# An antibody Fv against a Thermosphaera aggregans DNA-binding protein

Our target is a DNA-binding protein from Thermosphaera aggregans: MEKDIEKLKKEIISLIDESTLPVIKEAFYSNPDVEAVMEKLYEQWESNNHAGIPLDYATYEELLLLHKVAKKVVNSPHEELSRSRMRRAMGLPEKTEEKKSGWKRLFKKA

Our starting antibody, with VH and VL each numbered sequentially: VH: QVQLVESGGGLVKPGGSLRLSCVSSGFTISKNYMSWVRQAPGGGLEWVANINGAGDNKYYVDSVKGRFTSSRDNTKNSLFLQLNSLRAEDTGIYYCTRITLTFSNWGQGTLVTVSS VL: DVVLTQSPLSLPVILGQPASISCRSSQSLNFGNFSFGFNWFQQRPGQSPRRLIYKASHRASGVPERFSGSGSGTDFTLEISRVEAEDVGIYYCMQTLHLPETFGQGTKVEIK

Every structure and binding outcome here is a computational prediction, and none comes from an assay.

## CDR-L3 and CDR-H3

We begin with VH F103Y + VL N33D + VL L97G, and the predicted change in binding is a large decrease. VL L97 starts out against target Y42 and W45, and VL N33 against target Y29. Glycine may leave an aromatic patch uncovered, but with no reliable pose we cannot assign blame.

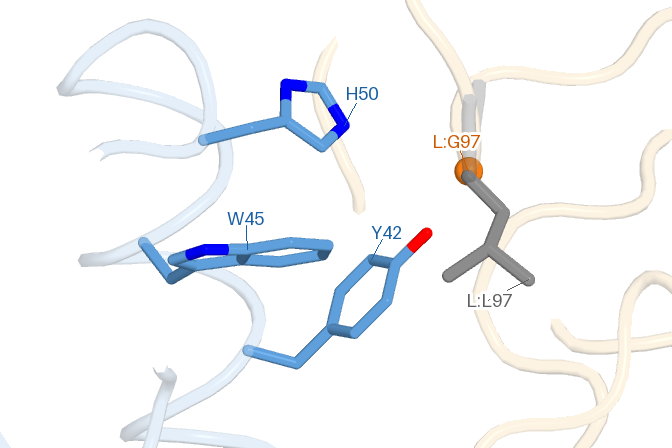
VL L97G near target Y42, W45 and H50, with the old side chain gray, the new residue orange and the target blue. In every panel, a dashed line is a polar contact in that particular model; the description keeps to bonds found in a majority of the models.

On this prediction, VH T102V + VL T96P + VL L97F would make binding much weaker. VH T102 hydrogen-bonds to target E43, and VL T96 to target Y42 and E46. Valine and proline lack the hydroxyl for such bonds, a plausible cost, though the complex is too uncertain to inspect.

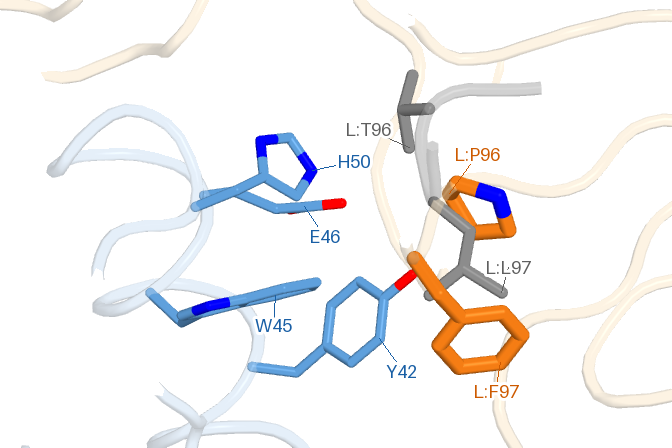
VL L97F and VL T96P near target Y42, W45, E46 and H50.

With VH F103A + VL F34M + VL L97Y, we expect the antibody to bind far worse. VL Y97 keeps the leucine's contacts, but CDR-L1 position 34, which covered target Y29, E35 and M38, now reaches only Y29. The pose also shifts, and VH T102 loses its bond to target E43.

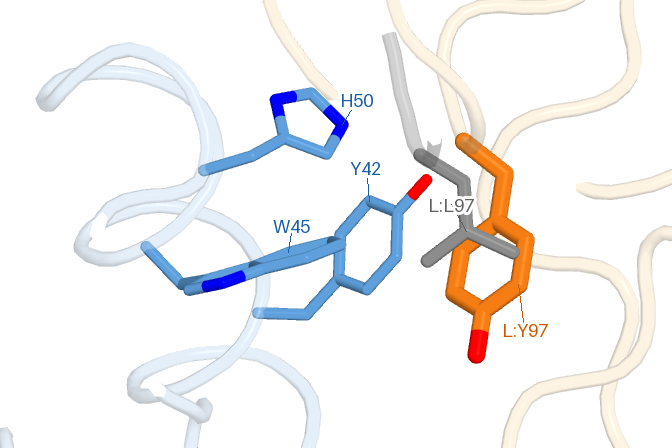
VL L97Y beside target Y42, W45 and H50.

For mutant VH T102H, predicted binding is enhanced. Threonine bonds only to target E43, while histidine bonds to and lies against both E39 and E43. A longer polar side chain seems to suit this acidic stretch of helix, and we carry it forward.

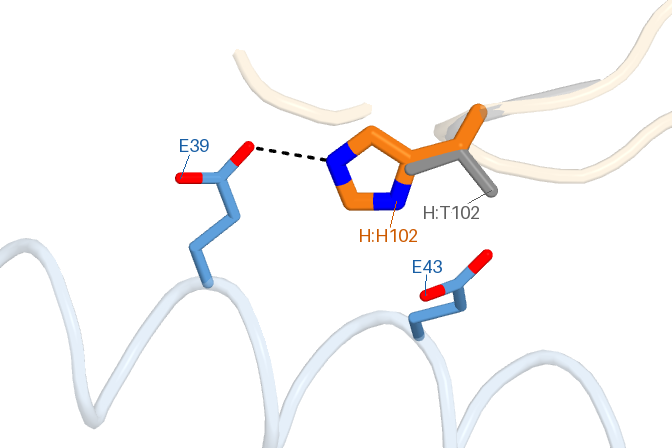
VH T102H with target E39 and E43, the old binder overlaid on the new pose.

## CDR-L1 and the VH loops

For VH N57S + VL F34Y, the computed call is better binding. In CDR-H2, serine keeps the bonds to target N49 but gives up one to the N48 backbone. Tyrosine keeps the ring's packing and adds bonds to the backbone of target Y29 and E35. That hydroxyl is a tempting explanation, but the mutations come together, and both stay.

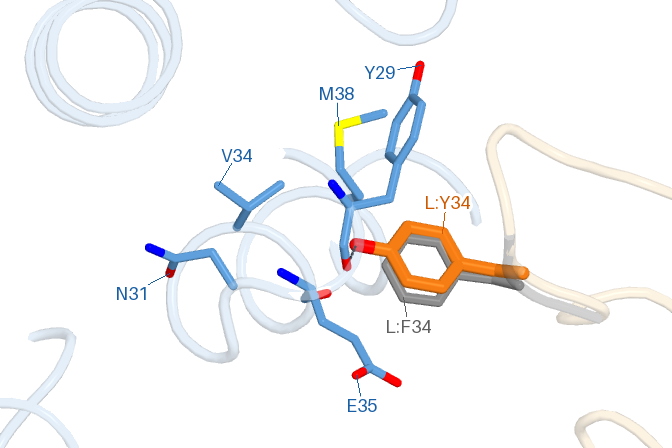
VL F34Y among target Y29, N31, V34, E35 and M38.

There is reason to expect that VH T100K makes binding neither stronger nor weaker. Threonine bonds to and rests on target E43, whereas lysine only grazes it. Opposite charges evidently need not pair up, and we keep the threonine.

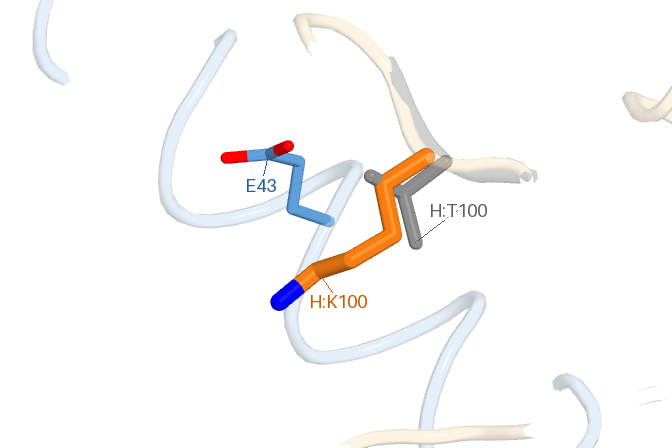
VH T100K near target E43, the old binder overlaid on the new pose.

For VH H102N + VL G37I, the prediction is a large drop in binding. We remove the histidine ring from target E39 and E43, and add bulk where a glycine just brushes target Y42. Lost packing or crowding could be responsible, but no trustworthy pose emerges.

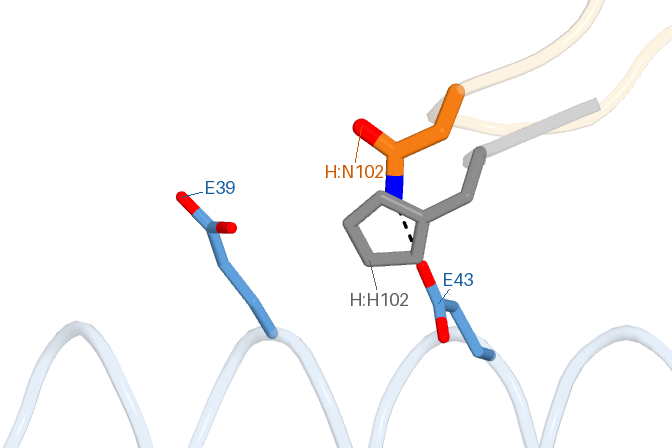
VH H102N near target E39 and E43.

VL Y34L would, on this prediction, weaken binding greatly. Leucine retains only the contact with target E35, losing Y29, M38 and the backbone bonds. CDR-L3 also loses hydrogen bonds to target Y42. This is a single mutation, so we can infer that the site needs more than hydrophobicity, probably the tyrosine's ring, its hydroxyl or both.

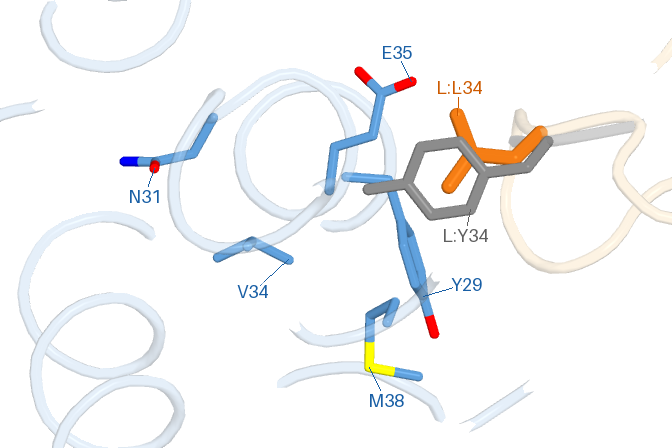
VL Y34L among target Y29, N31, V34, E35 and M38.

## The target's N49 loop and neighboring helix

If we make VH N50D + VL L99Y, the candidate is expected to bind far worse. VL L99 nestles against target N49 and H50, but tyrosine only skims H50 and K109. VH position 50 stays at the edge of target N49, while VH Y33, N52 and S57 each lose a bond to this loop. Either the bulk or the new charge may unsettle it.

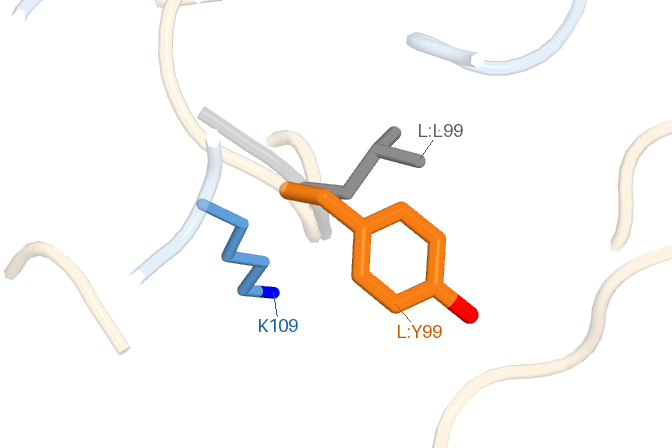
VL L99Y with target K109, the old binder overlaid on the new pose.

In mutant VH Y33G + VH H102K, predicted binding is preserved. Glycine gives up the CDR-H1 tyrosine's bond to target N49 and most of its contact with S47. Lysine holds on to target E43 but not E39. New packing by VH Y59 and VL T96 may compensate, and the best design so far stands.

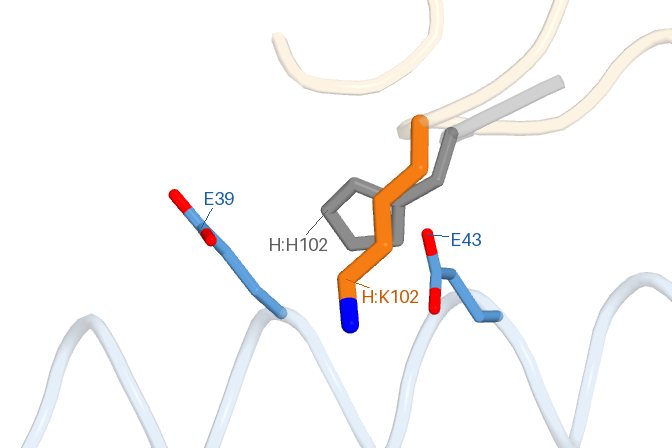
VH H102K near target E39 and E43.

For VH N52D + VL G32Q, the computed call is no real difference. Aspartate rests on target N48 where asparagine hydrogen-bonded, and glutamine makes fuller contact with target Y29. Gains and losses elsewhere appear to cancel, and we adopt neither mutation.

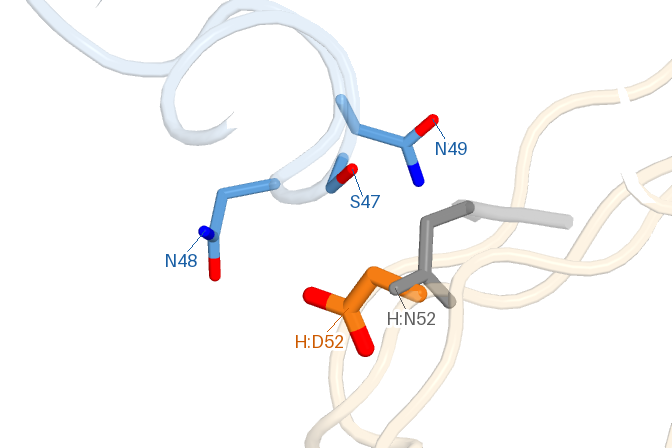
VH N52D beside target S47, N48 and N49.

There is reason to expect that VH Y59W + VH H102K + VL E101R makes binding stronger. Tryptophan lies against target N49, which tyrosine hardly reached, and lysine again contacts only target E43. In CDR-L3, a glutamate with no steady partner becomes an arginine that forms a salt bridge with target E46. Positive charge makes sense beside so many glutamates, although no mutation is isolated here. All three go forward.

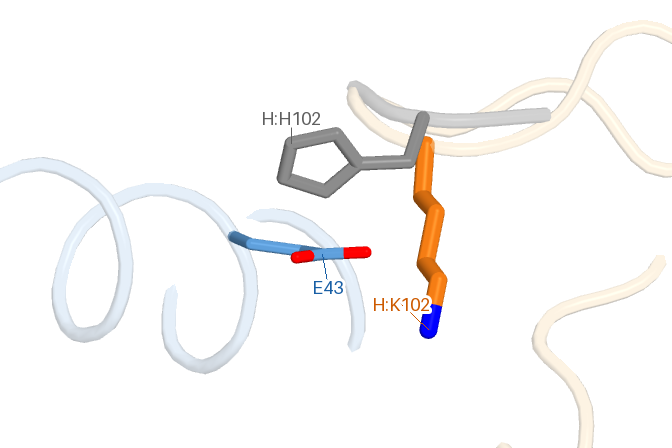
VH H102K with target E43, the old binder overlaid on the new pose.

For VH Y33A, the predicted change in binding is essentially none. Tyrosine touches target E46, S47 and N49 and bonds to two of them, while alanine reaches only S47. Notice that VH N50 now bonds to S47 and N49, perhaps filling in. We keep the tyrosine, though it looks dispensable.

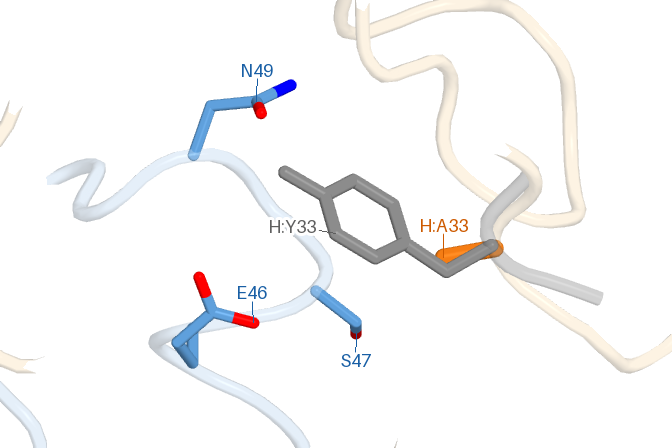
VH Y33A near target E46, S47 and N49.

## VL against the target's helical face

On this prediction, VH L101Y + VL Y34N + VL L99S would make binding much weaker. VH Y101 adds a bond to target E39. But VL N34 trades broad packing and the Y29 backbone bond for a bond to target E35, and VL S99 lets go of target N49. The VL K55 salt bridge also moves from target E39 to E35. New polar contacts apparently fail to repay the losses.

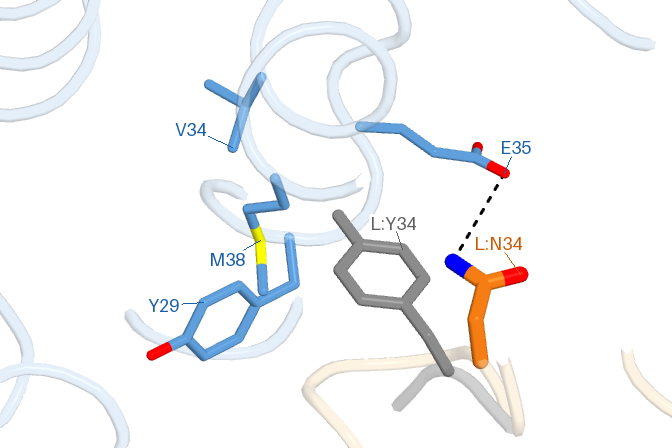
VL Y34N near target Y29, V34, E35 and M38.

With VL F36S + VL G37L, we expect far worse binding. VL F36 spans target M38, E39 and Y42, a surface serine is probably too small to cover. As before, enlarging VL G37 accompanies the loss of a dependable pose, though again with another mutation present.

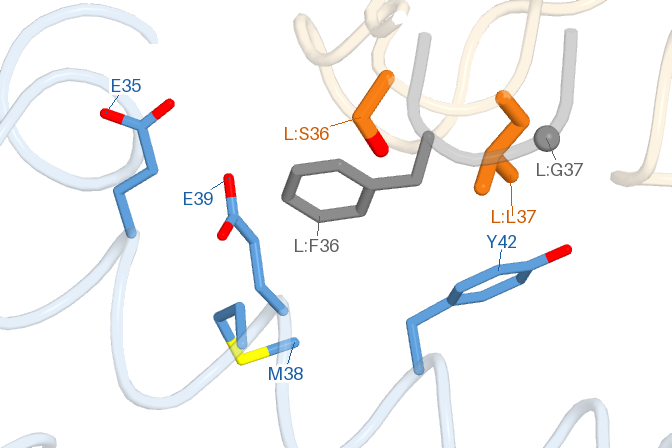
VL F36S and VL G37L near target E35, M38, E39 and Y42.

In mutant VL S28Y + VL Y34F + VL R101E, predicted binding is sharply diminished. Position 28 makes no steady contact either way. Phenylalanine keeps the packing but loses the bond to the target Y29 backbone, and glutamate loses the salt bridge with target E46. This suggests that at least one of those interactions matters.

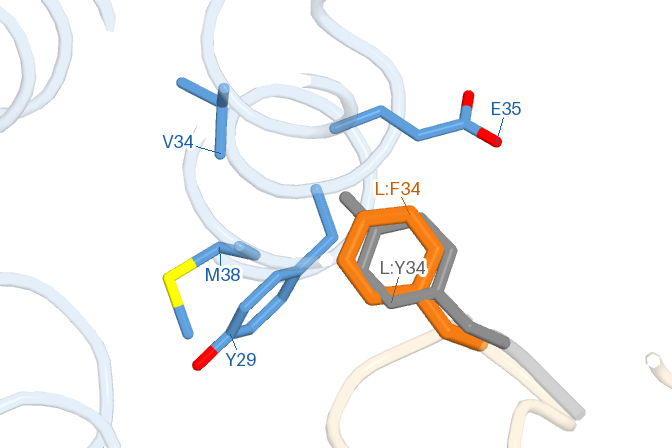
VL Y34F among target Y29, V34, E35 and M38.

For VL F36W + VL K55R + VL L99R, the computed call is far worse binding. Tryptophan trades target M38 for E35, and the CDR-L2 salt bridge likewise moves from target E39 to E35. VL R99 bonds to the target N49 backbone instead of packing on that residue, and VL Y34 loses target Y29. The larger side chains may push the loops out of register.

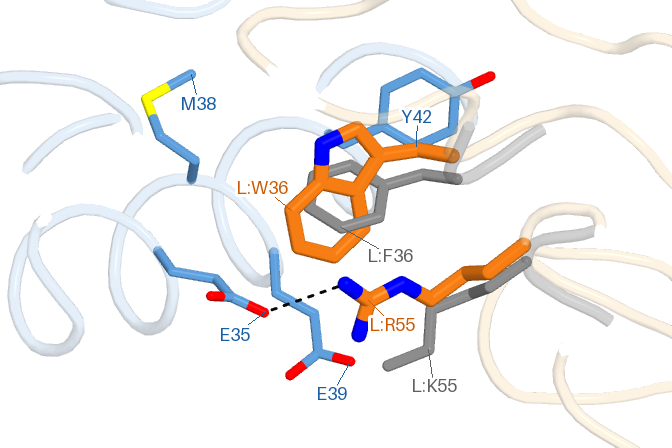
VL F36W and VL K55R near target E35, M38, E39 and Y42.

## The whole interface

Our best design overall carries VH N57S + VH Y59W + VH T102K + VL F34Y + VL E101R. It is predicted to bind far better than the start, with a confidently modelled interface.

Here is its sequence: VH: QVQLVESGGGLVKPGGSLRLSCVSSGFTISKNYMSWVRQAPGGGLEWVANINGAGDSKWYVDSVKGRFTSSRDNTKNSLFLQLNSLRAEDTGIYYCTRITLKFSNWGQGTLVTVSS VL: DVVLTQSPLSLPVILGQPASISCRSSQSLNFGNYSFGFNWFQQRPGQSPRRLIYKASHRASGVPERFSGSGSGTDFTLEISRVEAEDVGIYYCMQTLHLPRTFGQGTKVEIK

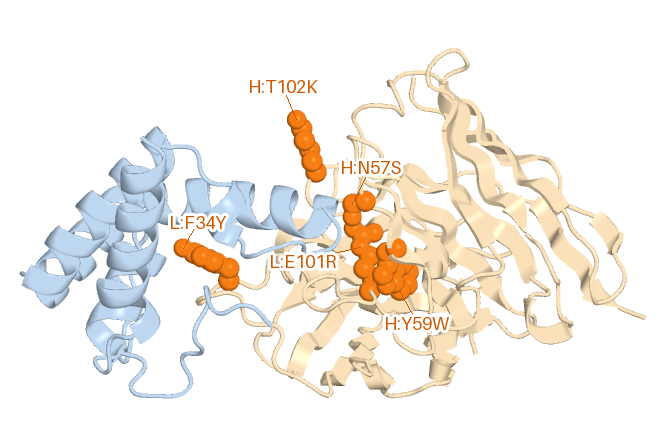
The final complex, with the target pale blue, the binder pale orange and side chains that differ from the start as orange spheres.

So what does this target want? The predictions favor aromatic CDR-L1 side chains over target Y29, M38 and Y42: phenylalanine at VL 31 and 36, and tyrosine at VL 34, where leucine alone is costly. They favor keeping VL T96 bonded to target Y42, and leucines at VL 97 and 99 against target W45 and the N49 loop.

For target E39, E43 and E46, they favor well-placed basic or polar partners: lysine at VL 55, histidine or lysine at VH 102, and arginine at VL 101. Around target N48 and N49, the preferred design uses small polar residues at VH 52 and 57 and tryptophan at VH 59. VH 33 and 100 appear more forgiving.

The predictions argue against enlarging VL G37, replacing VL F36 or the two CDR-L3 leucines, and moving the VL 55 salt bridge toward target E35. Those warnings all rest on combined mutations, so treat each position as a suspect only.